Designing a nanobody against a bacterial thioesterase domain

The target is a bacterial protein containing a thioesterase domain, and the binder is a nanobody (VHH).

Target sequence: MSEHKPPTHEDVIEYLRDIEPRTVHQTLGLRITRFAAEGCVVETEVDARLFQHAGIVHGGIYALMAESAASTAAAFAVDVSQFRVAGQEISCSHVRPATGGSLRAEARLIHRGKSSLVYLADVENDGKLVSTCRITMAVRPLAG

Starting nanobody: EVQLVESGGGLVQAGGSLRLSCVASGITSLTDYMAWYRQPPGNERDWVATILGEKLFYADSVKGRFTVSRDNAKNTLYLQMNSLEPEDTATYYCWDYFLDIWGQGTLVTVSS

Co-folded model of the target and the binder:
């Protein structure tokens, strides 16, 4: 169905839901389970494809989940007809190993600036903190 | 390096048709979020049409006359322009949202 205007937030959200199975989320079994401007949630069930060679979840998985949650939330936080967002920096403290169960990353906005958004994202394994992350998203005007 | 190159512009009489092409090189397939813009002489760049996944979006001024399509085997985005009017005179650009790149443009002149 044709629209009379550029894509809206709702169109981009629909696209994100439709494309998720063709992204790293499908490869690693990750799912976005909440889409909201104040926060997005990414979840997965732990299995061997997430493990590093010592048999525990690779710390990079926590970072990936946190950035996905923040990046998704950032798309709601800007007028996508005028701006795009991109990950600029992520810092994580990995504080506990995980070997099974579920992982849940929830990002929440802590700073809204003209050219940046800053999120905190906690990653939990069955309700216990495994990583706490800070993500800076760059906000840039669309070219042209 | 990834590049977008537009072609197919030229001089056409009002009521005529043209098909513009935007060929992407340096990538294996087109991305899902691409658009056509145009810049009339002495004016700002205006949005013309967008493809986002399987959805098509058109500016009111071109709806019903212009059609966007793609050929993934040729890495080419098309803009079919029918029933052209002098107001359609502009340099036409293709743009890729995910790569944030523009082509160099192709000039369309519609004479009355």

Residues are numbered sequentially along each chain, without an antibody numbering scheme. The site spans the target's N-terminal tail, the helix carrying Asp11, Glu14 and Tyr15, and a patch around Arg84 and the C-terminal Leu142 to Gly144. All structures and binding effects here are computed, and only experiments could confirm them. Each step applies one or more swaps to the best design so far, called the parent.

Problem: The binder's Lys55, in CDR2, forms salt bridges with target Asp11 and Glu14. What does K55G do?

Solution: The variant is a poorer predicted binder, and the parent stays. No reliable binding arrangement emerges. Glycine has no side chain to reach the helix and makes the loop more flexible, either of which could explain the loss.

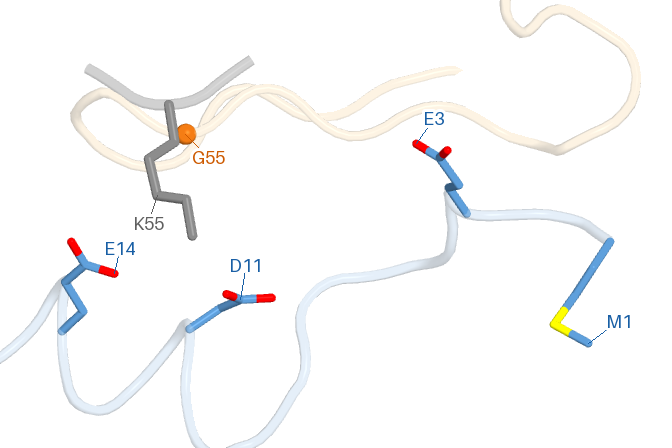
K55G is shown near target Asp11 and Glu14, with the old side chain in gray, the new residue in orange and target residues in blue. These views use one predicted model apiece and draw its polar contacts as dashes; the text follows the consensus of the predictions, so the two can differ.

Problem: In the binder's CDR2, Leu52 touches target Pro7, Asp11 and Tyr15, while Phe57 touches Glu3, Pro7 and Asp11. Its CDR3 Trp95 meets target Leu142. How does L52V+F57L+W95L fare?

Solution: The combination is predicted to impair binding and is dropped. The nanobody cannot be placed with confidence. Three smaller side chains may leave gaps, but no single swap can be blamed.

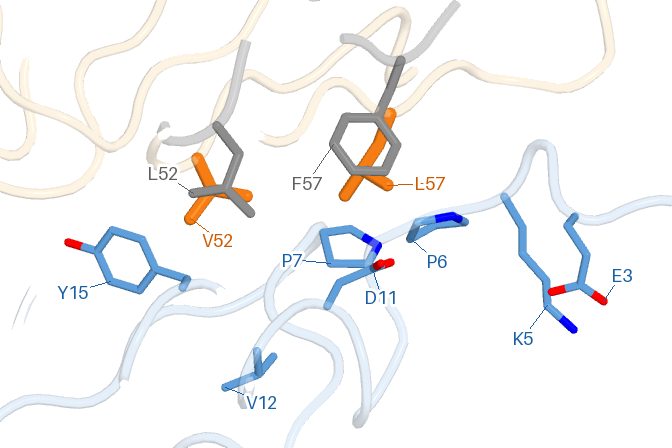
L52V and F57L are shown with target Glu3, Pro7, Asp11 and Tyr15.

Problem: The binder's Glu54, in CDR2, has no lasting contact with the target. What follows from E54K?

Solution: This is a better predicted binder and becomes the parent. Lys54 makes no lasting contact either, so direct interactions do not explain the gain. A positive charge may simply suit the acidic target helix better than a negative one.

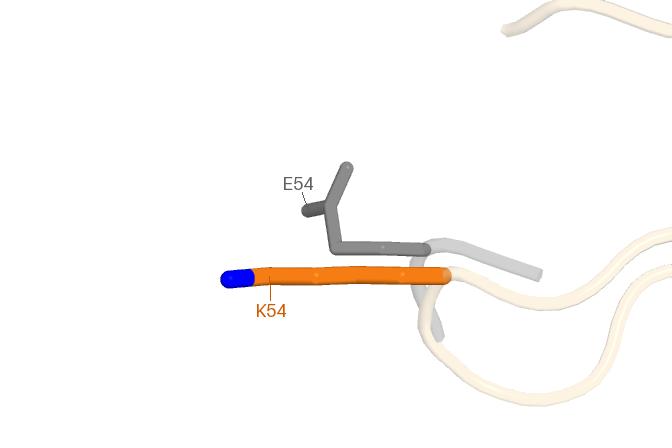
E54K is shown with no target residue close enough to be drawn.

Problem: Tyr97, in the binder's CDR3, rests against target Arg84 and Leu142. What is the effect of Y97R?

Solution: The swap is computed to be favorable and is carried forward. Arg97 keeps the Leu142 contact and hydrogen-bonds to the backbone of target Val80 and Phe83. Its long side chain, tipped with hydrogen-bond donors, probably suits the carbonyls there.

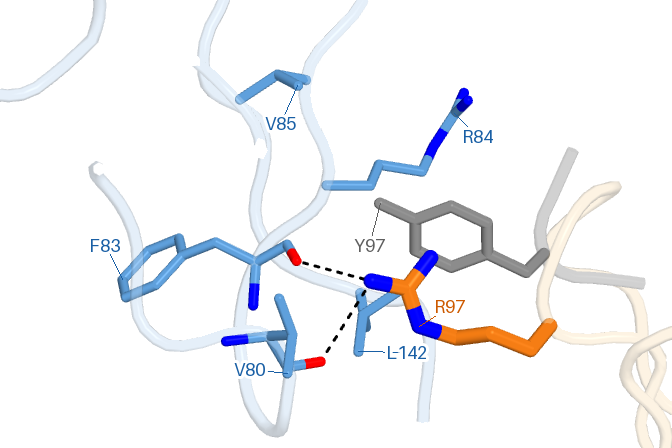
Y97R is shown with target Val80, Phe83, Arg84 and Leu142.

Problem: The binder's Arg97 now engages target Val80, Phe83 and Leu142. What happens with R97A?

Solution: Predicted binding is greatly impaired, so arginine stays. The model finds no convincing complex. A methyl group presumably offers neither arginine's hydrogen bonds nor the surface that both arginine and tyrosine supply.

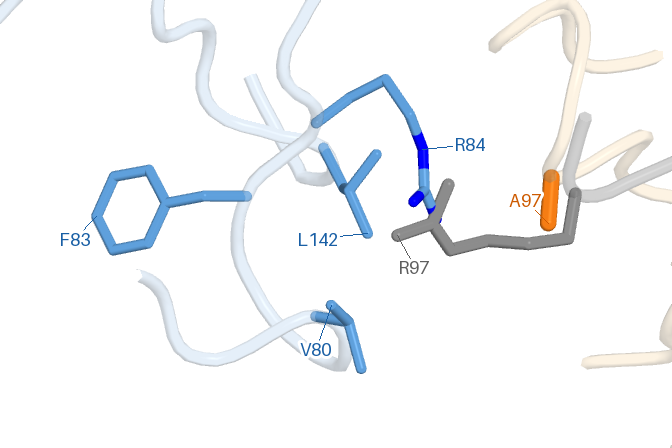
R97A is shown with target Val80, Phe83, Arg84 and Leu142.

Problem: The binder's Tyr58, in CDR2, touches target Ser2 and shares a backbone hydrogen bond with Glu3. How does Y58M compare?

Solution: Predicted binding is about the same, and the parent is kept. Met58 preserves the backbone bond, while binder Leu56 takes up contact with Ser2. The main chain seems to matter more here than the ring.

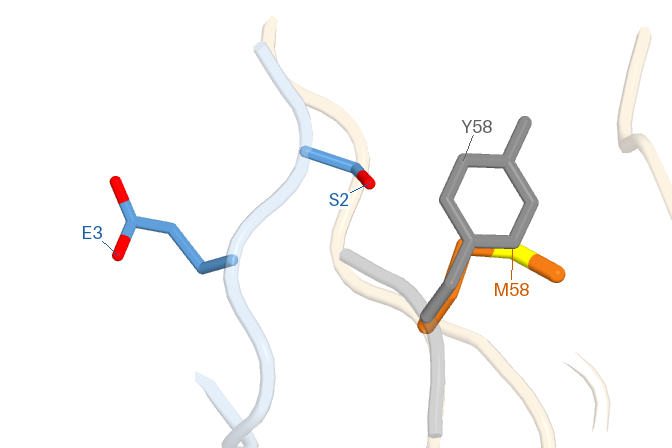
Y58M is shown with target Ser2 and Glu3.

Problem: The ring of binder Phe57 lies against target Glu3, Pro7 and Asp11. What does F57S change?

Solution: The swap is computed to be roughly neutral and is not adopted. Ser57 holds no steady contact, and the nanobody shifts. Binder Lys55 loses its salt bridge to target Glu14, but binder Asp60 gains one to target Lys5. The rearrangement may compensate for the missing ring.

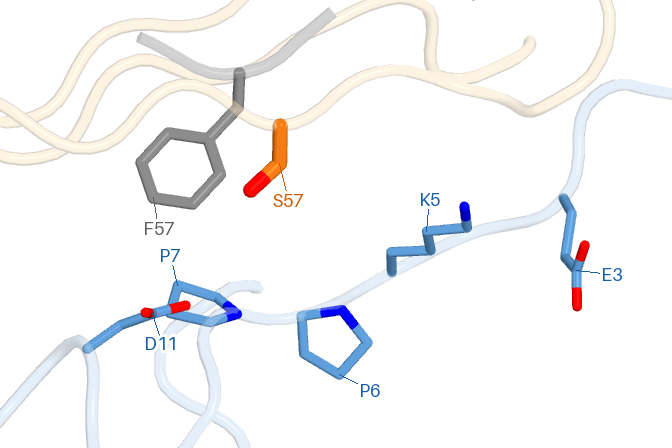
F57S is shown with target Glu3, Lys5, Pro7 and Asp11.

Problem: Thr50, in the binder's CDR2, sits against target Pro7. What comes of T50V?

Solution: Predicted binding hardly changes, leaving the parent in place. Val50 loses steady contact with Pro7, while binder Phe57 trades target Glu3 for Pro6. Valine is close to threonine in size and shape, which suggests the hydroxyl is dispensable.

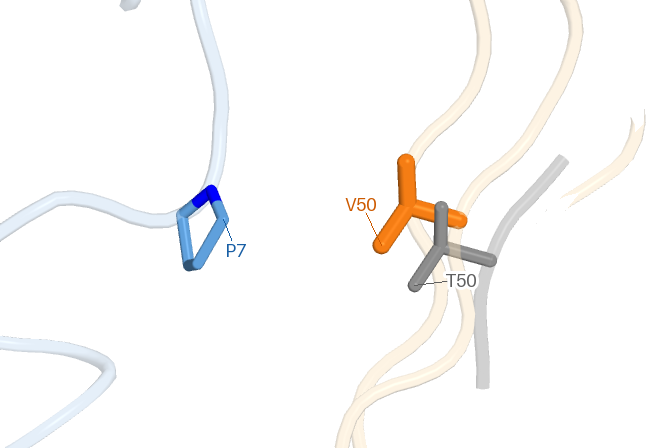
T50V is shown beside target Pro7.

Problem: In the current parent, Lys55 forms salt bridges with target Glu3, Asp11 and Glu14. How does K55Y fare?

Solution: It is a comparable predicted binder, and lysine is retained. Tyr55 lies against target Glu14 and Asp18 and hydrogen-bonds to Asp18, which also gains a salt bridge from binder Lys54. Taken with the glycine result, this suggests position 55 needs to reach the helix but need not be charged.

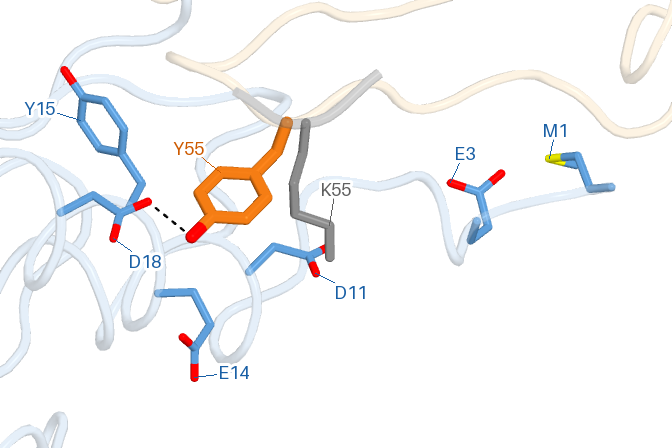
K55Y is shown with target Glu3, Asp11, Glu14 and Asp18.

Problem: The binder's Asp100, in CDR3, touches target Leu142, forms a salt bridge with Arg84 and hydrogen-bonds to the backbone of Ala143. What does D100P do?

Solution: It is predicted to improve binding and joins the parent. Pro100 nestles against target Val80, Arg84 and Leu142, and its backbone hydrogen-bonds to Arg84. Binder Trp95 moves from Leu142 to target Val80 and Ser81, while binder Arg97 loses its bonds to Val80 and Phe83. A stiffer loop and nonpolar contact plausibly outweigh the lost polar interactions.

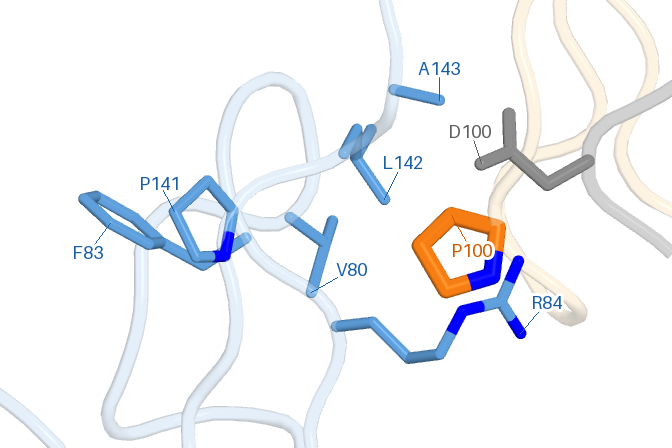
D100P is shown with target Val80, Arg84, Leu142 and Ala143.

Problem: Binder Leu52 now contacts target Pro7, Asp11, Val12 and Tyr15. What is the result of L52Q?

Solution: The variant is a much poorer predicted binder and is discarded. Its placement on the target is uncertain. A polar amide is probably ill suited to the largely nonpolar surface of Pro7, Val12 and Tyr15.

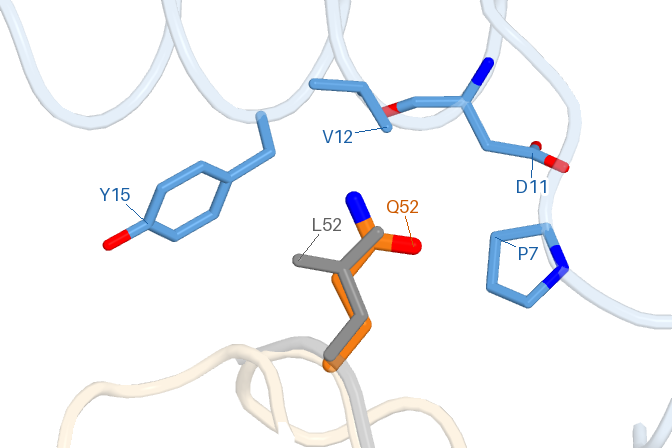
L52Q, laid onto the parent's pose, is shown with target Pro7, Asp11, Val12 and Tyr15.

Problem: The binder's Thr50 still rests on target Pro7. How does T50L compare?

Solution: This swap is computed to be strongly unfavorable, so threonine remains. No dependable complex is obtained. Since valine is tolerated in an earlier parent, leucine's extra bulk is a likelier cause than its nonpolar character.

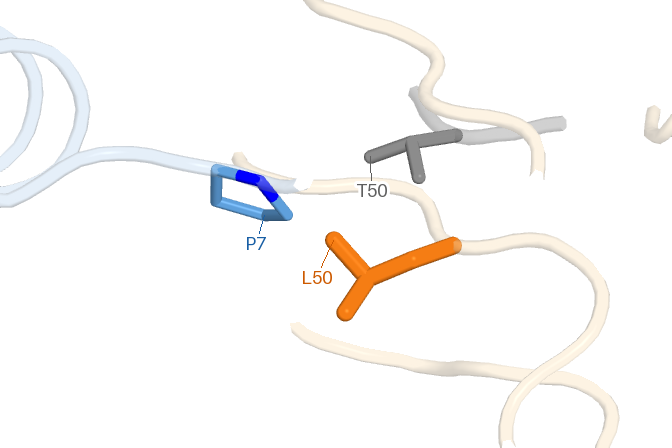
T50L is shown beside target Pro7.

Problem: Binder Phe57 continues to touch target Glu3, Pro7 and Asp11. What follows from F57E?

Solution: The swap is predicted to impair binding severely and is set aside. The nanobody settles into no clear position. Serine's earlier result argues against blaming the lost ring alone, and a negative charge between Glu3 and Asp11 is likely to be repelled.

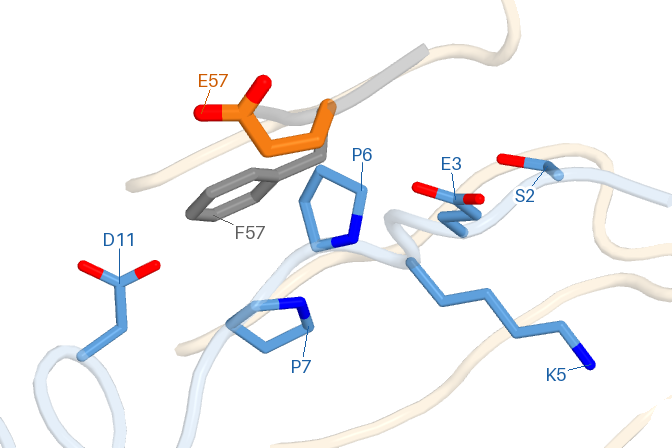
F57E is shown with target Glu3, Pro7 and Asp11.

Problem: The binder's Tyr33, in CDR1, touches target Pro7 and Val12. Its Ala59 in CDR2 and Leu99 in CDR3 only graze target His4 and Arg84, respectively. What does Y33F+A59I+L99F do?

Solution: The result is a far poorer predicted binder, and the parent stands. Phe33 keeps only Val12, Ile59 makes no lasting contact, and Phe99 still just brushes Arg84. Binder Arg97 and Phe98 lose touch with target Val12. These modest changes do not clearly explain so large a drop, and no swap is isolated.

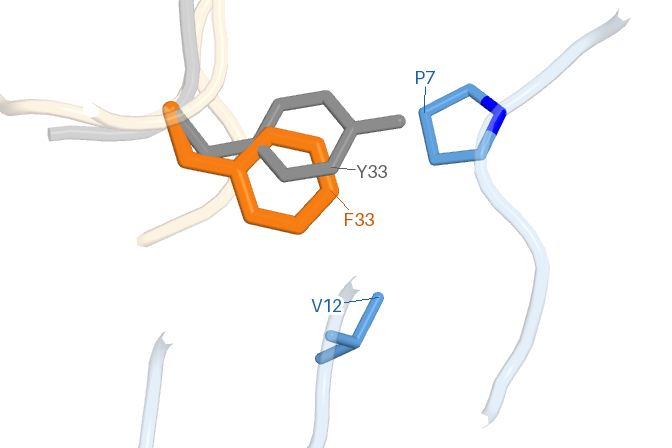
Y33F is shown with target Pro7 and Val12.

Problem: The parent's Phe57 sits among target Glu3, Pro7 and Asp11. What happens with F57W?

Solution: Computed binding falls sharply, and phenylalanine stays. Trp57 touches target Pro6, Pro7 and Asp11, but the nanobody shifts, bringing its Asp60 near the like charge of target Glu3. Binder Tyr33 and Leu52 also lose contacts with the helix. The larger ring probably forces a worse overall fit.

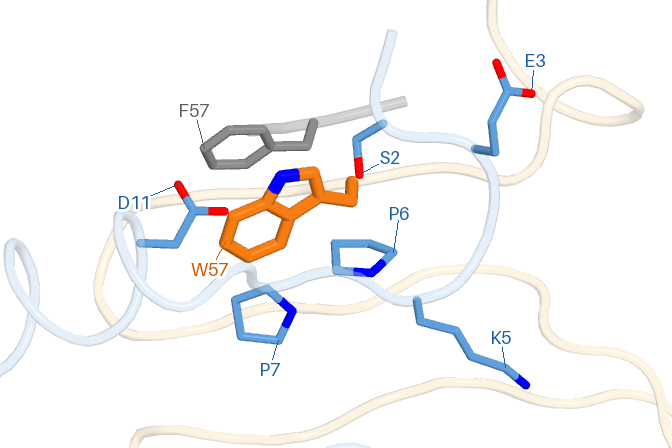
F57W is shown with target Glu3, Pro6, Pro7 and Asp11.

Problem: The binder's Thr28 and Ser29, in CDR1, have no stable target contacts, and its CDR3 Ile101 skims target Arg84. How does T28P+S29F+I101K fare?

Solution: Together the swaps are computed to be favorable, and all three enter the parent. Pro28 and Phe29 make no steady contact, while Lys101 rests against target Ala143. Binder Arg45 and Trp95 gain hydrogen bonds to the backbone of target Gly144 and Ser81, respectively, and binder Tyr33 trades target Pro7 for Tyr15. A closer hold on the C-terminus or reshaping of CDR1 may help, but the credit cannot be divided.

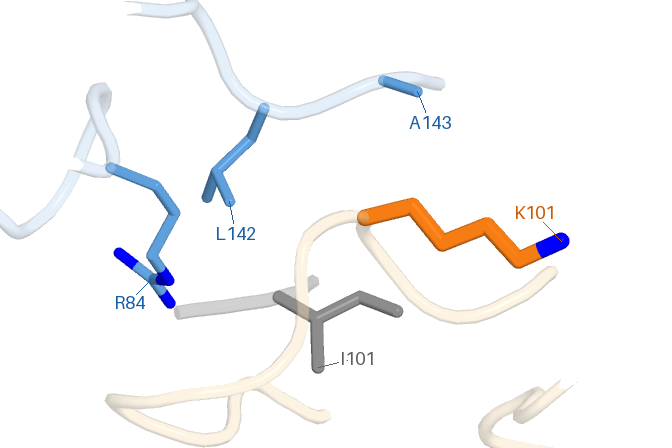
I101K is shown with target Arg84, Leu142 and Ala143.

Problem: Binder Tyr33 now lies against target Val12 and Tyr15. What is the effect of Y33L?

Solution: It is predicted to impair binding heavily and is not kept. Leu33 touches target Tyr15 and Leu142 as the nanobody shifts. Binder Trp47 leaves target Lys5 and Pro6, and binder Arg45 loses its bond to Gly144. Tyrosine may help set how the nanobody sits against the helix.

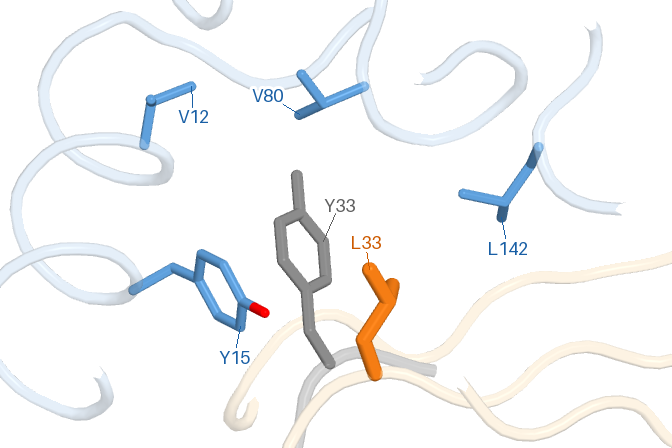
Y33L is shown with target Val12, Tyr15 and Leu142.

The best design overall carries T28P+S29F+E54K+Y97R+D100P+I101K. It is a far better predicted binder than the start, and its interface is modelled with confidence.

Final nanobody: EVQLVESGGGLVQAGGSLRLSCVASGIPFLTDYMAWYRQPPGNERDWVATILGKKLFYADSVKGRFTVSRDNAKNTLYLQMNSLEPEDTATYYCWDRFLPKWGQGTLVTVSS

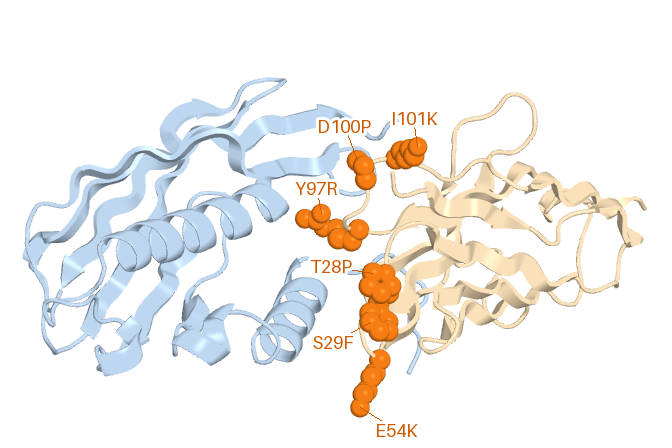
The final complex is shown with the target in pale blue, the binder in pale orange and side chains that differ from the start as orange spheres.

Along the target's N-terminal tail and helix, the predictions favor tyrosine at binder position 33, nonpolar leucine at 52 and a small, branched threonine or valine at 50. Position 55 does well with lysine or tyrosine reaching the acidic helix, and nearby 54 prefers lysine to glutamate. The backbone of binder residues 56 and 58 pairs with target Glu3. Phenylalanine suits 57, although serine is tolerated in an earlier parent.

Around target Val80, Arg84 and the C-terminus, the predictions favor arginine at binder position 97 and proline at 100, with Trp95 and Trp102 supplying further contact. The binder's Pro28, Phe29 and Lys101 are supported only as a group.

The computed results argue against cutting binder positions 55 or 97 down to glycine or alanine, enlarging 50 or 57, putting a polar amide at 52 or leucine at 33, and placing a negative charge at 57, between the target's Glu3 and Asp11.